# Changing a nanobody against a SecDF head subdomain

The target is a Celeribacter protein containing a SecDF P1 head subdomain. The site spans strands, loops and neighboring helices.

Target sequence: MRSLFPFLFVAVLSGCTPSKPAVSFVAKDTTSLVVYSDQIKSAKLLSPEDQYTNDTHYVISITLDDEAAQEFASFSQDRVGETIDVRVCGATVVSPYLQSAIYGGMFQMTAPDQDEAKRMRSILLGKVECPQH

Starting nanobody: QVQLQESGGGLVQAGGSLRLSCAASGTISSLSSMGWYRQAPGKQREWVAGIDFLGYLSYADFVKGRFTISRDNAKNTVFLQMNSLKPEDTAVYYCNRIMWLIGWDDDPWGKGTQVTVSS

Folding the sequences together gives this model.
Amino acid sequence: MRSLFPFLFVAVLSGCTPSKPAVSFVAKDTTSLVVYSDQIKSAKLLSPEDQYTNDTHYVISITLDDEAAQEFASFSQDRVGETIDVRVCGATVVSPYLQSAIYGGMFQMTAPDQDEAKRMRSILLGKVECPQH
Amino acid sequence: QVQLQESGGGLVQAGGSLRLSCAASGTISSLSSMGWYRQAPGKQREWVAGIDFLGYLSYADFVKGRFTISRDNAKNTVFLQMNSLKPEDTAVYYCNRIMWLIGWDDDPWGKGTQVTVSS
Repeated sequence: MRSLFPFLFVAVLSGCTPSKPAVSFVAKDTTSLVVYSDQIKSAKLLSPEDQYTNDTHYVISITLDDEAAQEFASFSQDRVGETIDVRVCGATVVSPYLQSAIYGGMFQMTAPDQDEAKRMRSILLGKVECPQH
Repeated sequence: QVQLQESGGGLVQAGGSLRLSCAASGTISSLSSMGWYRQAPGKQREWVAGIDFLGYLSYADFVKGRFTISRDNAKNTVFLQMNSLKPEDTAVYYCNRIMWLIGWDDDPWGKGTQVTVSS
């Protein structure tokens, strides 16, 4: 009788780390949409000089991939006239009143200075971890 | 809807101090991004100080260590401690969010609180 000597190879763990939640939208009925960092095509930082306003705030311009953009359109369309919690790192950033459906998968967040804008951008893109509580 | 009410303004001599308060009629989440703005006559409203949703503090360059923002979540209140006041700090001071989504509904501004610093 011959035993086979199997080489135990290598759980090459797939190098796929689950993508991080970047931003979530939570309705009053607790329905939520989670956008992951790998669903963000771009997050561009615009300084006050790049804007046509008299305000001194910074803008983070976020463009979603096509799948996330479609989910966002459906989520917003069903919830016109509601207050939506916008959460980053599990914390509510803003709770705006949704006046109309959002199509095109683009939205812009403001920040009061450059350090805040850069920090938010880095979190959204999954480049830094959320701070511990 | 949350309403914000500013108080604590007044007339003070240069070098003096004031503490502004911003009370919410609803619940301000401990993680909300809040701050202070000011508007002098004939000028644009400008950001002064903020505390963000992660608890980071930020200040406009002209503050330069003279003002301190703080928050008491148990009282749904944000504060601005203003020290070493100068005549150029004379303005109506407002509290509001420091972050919002452009094109979504805006939070309304309160009436503000007048700060007057005499020479």

The target's strands around Val93 and Met109 lie beside a helix bearing Glu116, Arg119 and Met120. Numbering runs sequentially along each chain, not by an antibody scheme. All structures and binding effects here are predicted; none are measured. Each mutant is compared with the working design, the best so far.

## Aspartate 52 to methionine

In the binder's CDR2, Asp52 forms a salt bridge with target Arg119, close to the like-charged Glu116. What's the binding verdict on methionine here?

Prediction: Unfavorable, with weaker binding. Methionine still touches Glu116 but cannot pair with Arg119. The salt bridge probably outweighs the nearby repulsion.

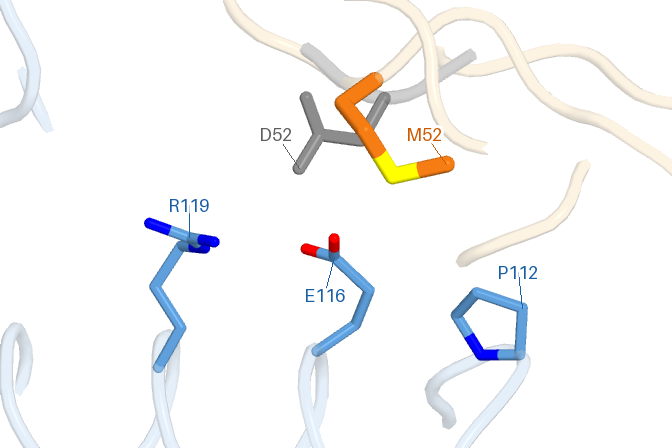
Aspartate 52 to methionine near target Glu116 and Arg119, with the old side chain gray, the new one orange and target residues blue. Here and below, any dashes link polar atoms that lie close in one sampled model; the discussion ignores those that don't recur across predictions.

## Serine 58 to threonine, arginine 97 to histidine

CDR2's Ser58 grazes target Pro112 and Asp113. CDR3's Arg97 touches target Val94 and hydrogen-bonds to the Val93 backbone. Is this pair expected to enhance or reduce affinity?

Prediction: Expected to reduce it. Thr58 meets Asp113, while the shorter His97 keeps Val94 but loses the hydrogen bond. That loss may matter, though neither change is isolated.

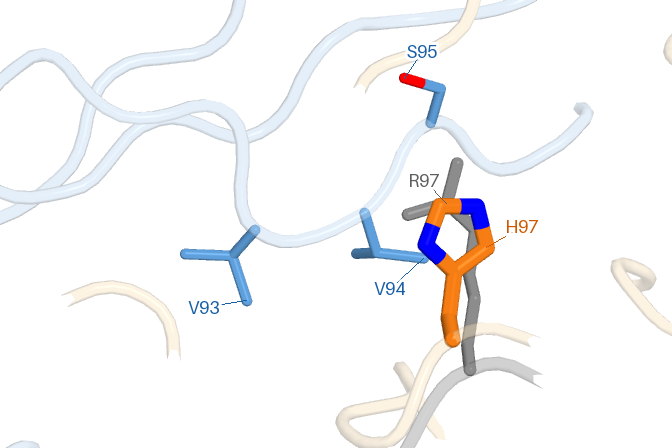
Arginine 97 to histidine beside target Val93, Val94 and Ser95.

## Methionine 99 to serine

CDR3's Met99 sits among target Val93, Ala111, Glu116 and Met120. Does serine improve recognition?

Prediction: No, recognition worsens sharply, and no reliable pose emerges. A small polar side chain probably leaves this largely hydrophobic pocket empty.

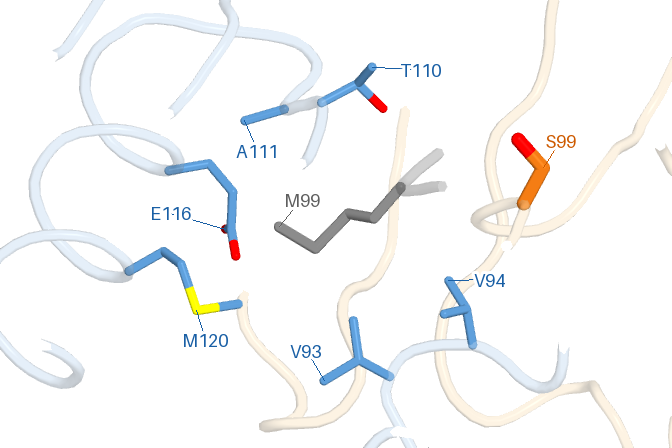
Methionine 99 to serine, laid onto the earlier pose, near target Val93, Ala111 and Met120.

## Leucine 31 to phenylalanine, aspartate 52 to proline

CDR1's Leu31 rests on target Ala91, and binder Asp52 pairs with target Arg119. Do these changes make a better binder?

Prediction: No, a much worse one, with no dependable placement. Proline removes the charge and may distort CDR2, but the bulkier Phe31 could also contribute.

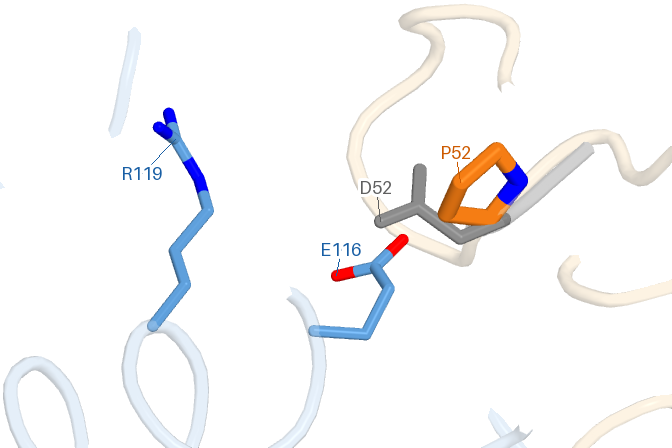
Aspartate 52 to proline near target Glu116 and Arg119.

## Isoleucine 98 to leucine

CDR3's Ile98 lies against target Pro112. How would leucine change engagement?

Prediction: It weakens engagement. Leucine still touches Pro112, so the contacts offer little explanation. Isoleucine's branching near the backbone may better support an extended loop.

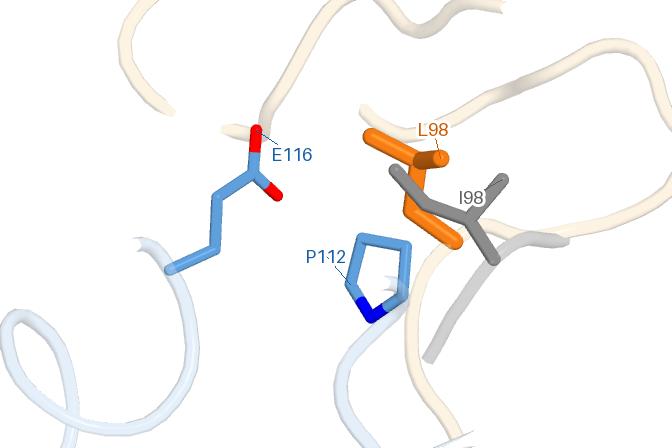
Isoleucine 98 to leucine near target Pro112 and Glu116.

## Leucine 54 to asparagine

CDR2's Leu54 contacts target Pro131. What's the verdict on asparagine?

Prediction: Strongly unfavorable, and the binding pose becomes uncertain. Asparagine is similar in size but polar, suggesting that this spot needs hydrophobic contact.

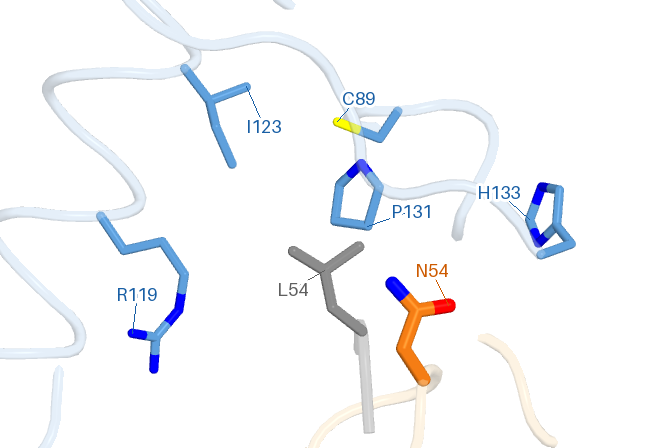
Leucine 54 to asparagine, laid onto the earlier pose, near target Cys89, Ile123 and Pro131.

## Serine 29 to aspartate, phenylalanine 53 to tyrosine

CDR1's Ser29 has no consistent partner, while CDR2's Phe53 covers target Val88, Ala91, Val93 and Met120. Should this pair enhance or reduce affinity?

Prediction: It should enhance it, and this mutant becomes the working design. Tyr53 keeps the ring's contacts. Asp29 reaches target Thr92 but also approaches the like-charged Asp85. The contacts do not reveal which change helps.

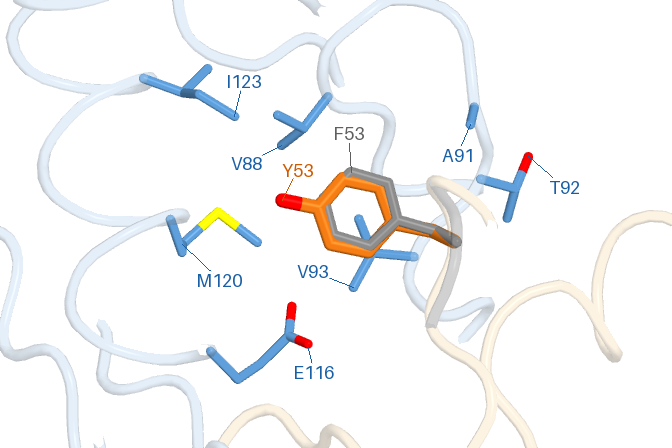
Phenylalanine 53 to tyrosine among target Val88, Ala91, Val93 and Met120.

## Tyrosine 53 to tryptophan, leucine 101 to arginine

Binder Tyr53 covers the target's Val88 patch, and CDR3's Leu101 touches target Val94, Phe107 and Met109. Do these changes improve recognition?

Prediction: No, it deteriorates greatly, leaving no credible pose. Arginine would put charge among hydrophobic residues, and tryptophan may crowd its patch. Either could be responsible.

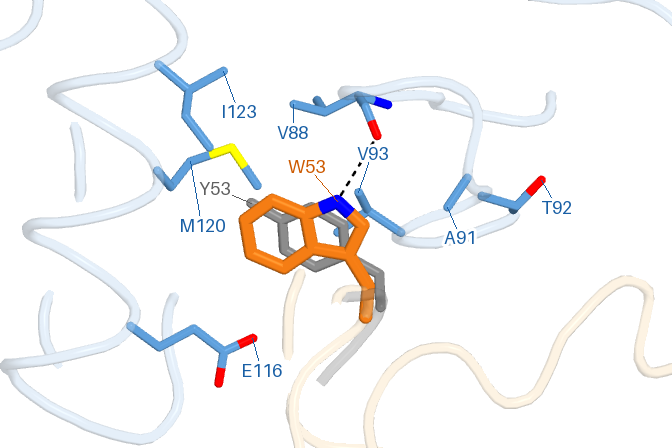
Tyrosine 53 to tryptophan near target Val88, Val93 and Met120.

## Isoleucine 102 to proline

CDR3's Ile102 touches target Val59, Gln108 and Thr110, pairing backbone to backbone with Gln108. Does proline make a better binder?

Prediction: No, a far worse one that cannot be placed reliably. Proline lacks a backbone NH and restricts the chain, probably disrupting this strand pairing.

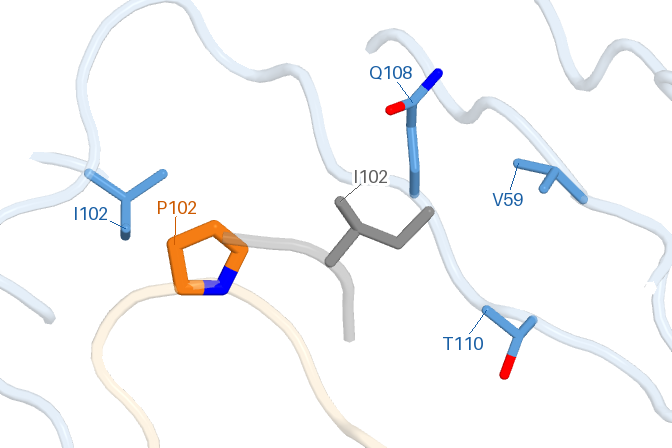
Isoleucine 102 to proline, laid onto the earlier pose, near target Val59, Gln108 and Thr110.

## Serine 32 to aspartate, serine 33 to glutamine

In CDR1, Ser32 hydrogen-bonds to the target's Thr92 backbone, and Ser33 brushes target Val93. How would these changes affect engagement?

Prediction: They weaken it greatly, and the pose shifts. Asp32 now meets target Lys44 and Ser61, while Gln33 hydrogen-bonds to target Ile62 and Thr63. The larger side chains may not fit the original arrangement.

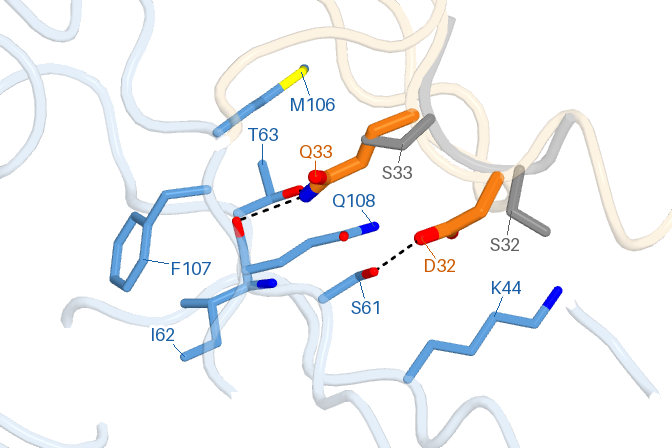
Serine 32 to aspartate and serine 33 to glutamine near target Lys44, Ser61 and Thr63, with the old binder laid onto the new pose.

## Tyrosine 53 to phenylalanine, tryptophan 100 to alanine

Binder Tyr53 covers target Val88, Ala91, Val93 and Met120. CDR3's Trp100 touches target Thr110 and hydrogen-bonds to it through the backbone. What's the verdict on this pair?

Prediction: Unfavorable, with weaker binding. Phe53 trades Ala91 for target Ile123, and Ala100 keeps the hydrogen bonds but loses the packing. Binder Asp29 also leaves target Thr92. The cost cannot be assigned to either change.

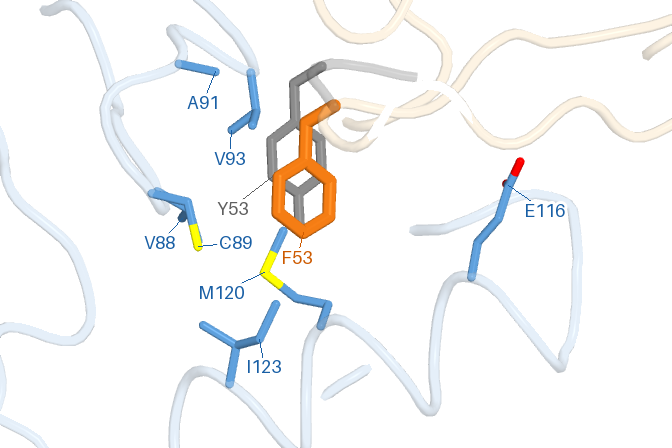
Tyrosine 53 to phenylalanine near target Val88, Ala91 and Ile123.

## Methionine 99 to phenylalanine

Binder Met99 now contacts target Val93, Met109, Ala111, Glu116 and Met120. Is phenylalanine expected to enhance or reduce affinity?

Prediction: Expected to enhance it, making this the working design. Phe99 keeps the same partners, and its larger, stiffer side chain probably fills the pocket better. Binder Leu54 also gains target Arg119, while Asp29 loses its target contacts.

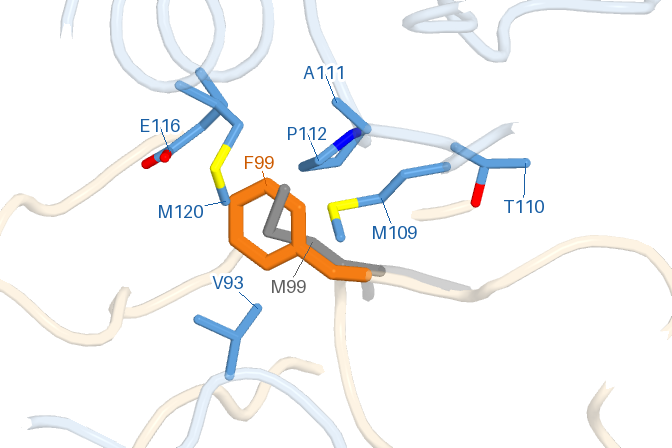
Methionine 99 to phenylalanine among target Val93, Met109, Ala111 and Met120.

## Tyrosine 53 to aspartate, phenylalanine 99 to leucine

Binder Tyr53 now lies on target Val88, Val93, Met120 and Ile123, with Phe99 in the adjoining pocket. Does replacing both improve recognition?

Prediction: No, recognition falls steeply, with no trustworthy pose. Aspartate brings charge to a hydrophobic patch, and leucine may underfill the pocket. Their effects are not separated.

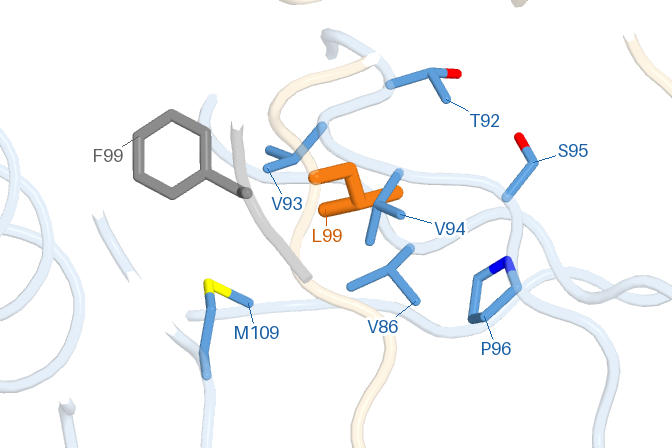
Phenylalanine 99 to leucine, laid onto the earlier pose, with target Val93, Val94 and Met109.

## Aspartate 52 to arginine

Binder Asp52 still sits between target Glu116 and its salt-bridge partner Arg119. Does reversing the charge make a better binder?

Prediction: No, a much worse one. Arg52 bridges to Glu116 but lies near the like-charged Arg119, and binder Tyr53 and Leu54 lose contacts. The long side chain probably unsettles CDR2.

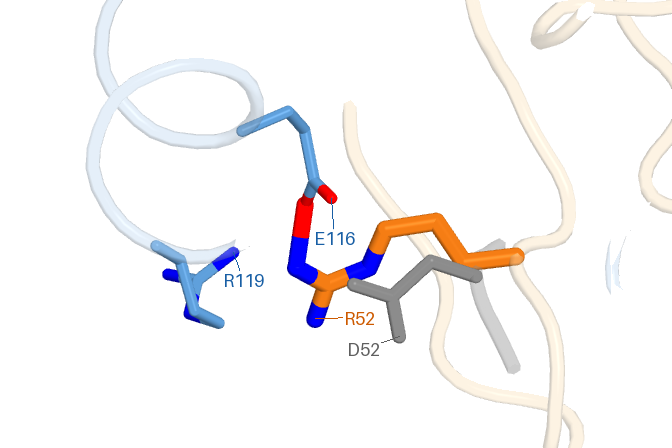
Aspartate 52 to arginine beside target Glu116 and Arg119.

## Tyrosine 56 to aspartate, phenylalanine 99 to methionine

CDR2's Tyr56 leans on target Arg119, and binder Phe99 fills the pocket by target Met120. How would these changes affect engagement?

Prediction: They weaken it markedly, although Asp56 forms a salt bridge with Arg119. Met99 misses target Met109 and Glu116, and binder Leu54 loses target Cys89 and Arg119. Undoing the earlier gain at 99 probably explains part of the drop; losing the tyrosine ring may add to it.

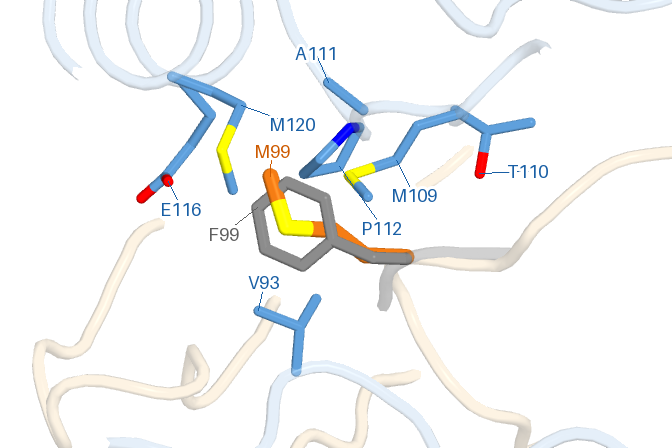
Phenylalanine 99 to methionine near target Met109, Glu116 and Met120.

## Phenylalanine 99 to valine

Binder Phe99 spans target Val93, Met109, Ala111, Glu116 and Met120. What's the verdict on valine?

Prediction: Strongly unfavorable. Val99 touches only Val93, and binder Leu54 and Leu101 also lose contacts. Hydrophobicity apparently is not enough without the size to fill the pocket.

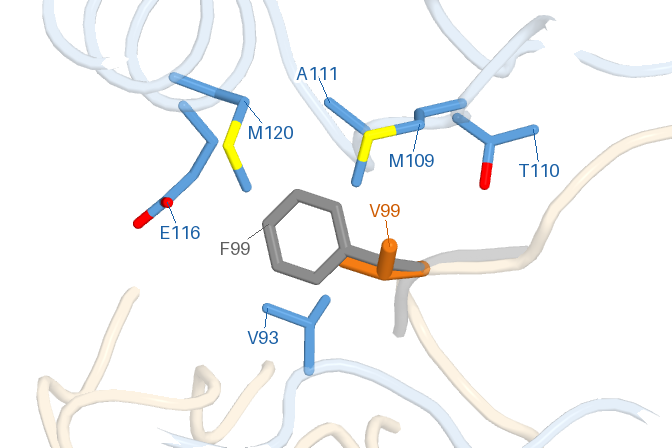
Phenylalanine 99 to valine near target Val93, Ala111 and Met120.

## Tryptophan 100 to alanine, leucine 101 to isoleucine

Binder Trp100 now holds target Thr110 through its backbone alone, and Leu101 touches target Val94, Phe107 and Met109. Should this pair enhance or reduce affinity?

Prediction: It should enhance it, and both changes are kept. Ala100 preserves the hydrogen bonds, Ile101 retains Phe107 and Met109 but not Val94, and binder Arg97 gains a hydrogen bond to the target's Thr92 backbone. Isoleucine may suit the strand-like shape. However, Ala100 also appeared in a mutant predicted to be weaker, and neither change is tested alone.

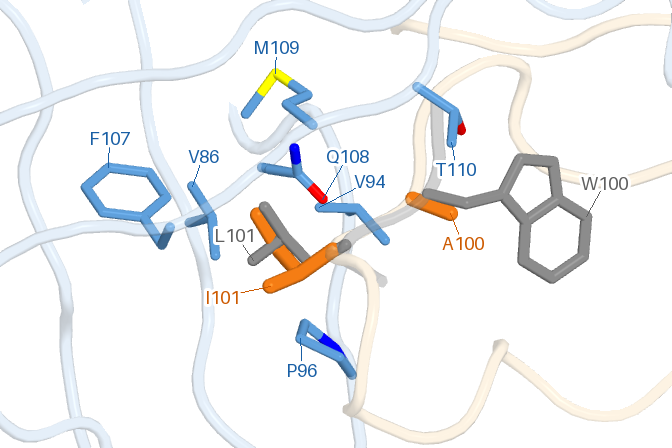
Tryptophan 100 to alanine and leucine 101 to isoleucine beside target Phe107, Met109 and Thr110.

## What the target wants

That mutant is the best overall, predicted to bind far better than the start, with a confidently modelled interface. It carries Asp29, Tyr53, Phe99, Ala100 and Ile101.

Final nanobody: QVQLQESGGGLVQAGGSLRLSCAASGTIDSLSSMGWYRQAPGKQREWVAGIDYLGYLSYADFVKGRFTISRDNAKNTVFLQMNSLKPEDTAVYYCNRIFAIIGWDDDPWGKGTQVTVSS

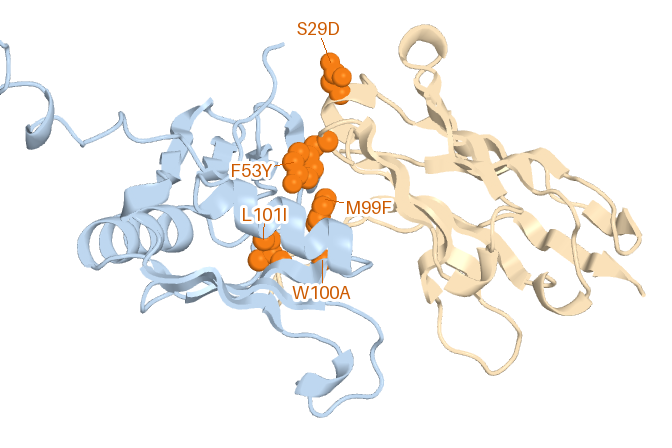
The final complex, with the target pale blue, the binder pale orange and changed side chains as orange spheres.

The predictions favor a CDR3 that pairs with the target's strand at Gln108 and Thr110 through the backbones of binder positions 102 and 100. Alanine can suffice at 100. Position 99 prefers a large hydrophobic side chain, with phenylalanine the best tried, flanked by isoleucines at 98 and 101. Binder Arg97 holds the target's other strand, and Trp104, never changed here, contacts target Phe25, Phe72 and Leu98.

In CDR2, the predictions favor aspartate at 52 for target Arg119 and leucine at 54. Tyrosines at 53 and 56, and CDR1 serines at 32 and 33, also look worth keeping, though that evidence comes from paired changes.

The predictions argue against small residues at 99, proline in the paired strand, polar or charged groups on the hydrophobic patches, and new salt bridges that come at the expense of packing.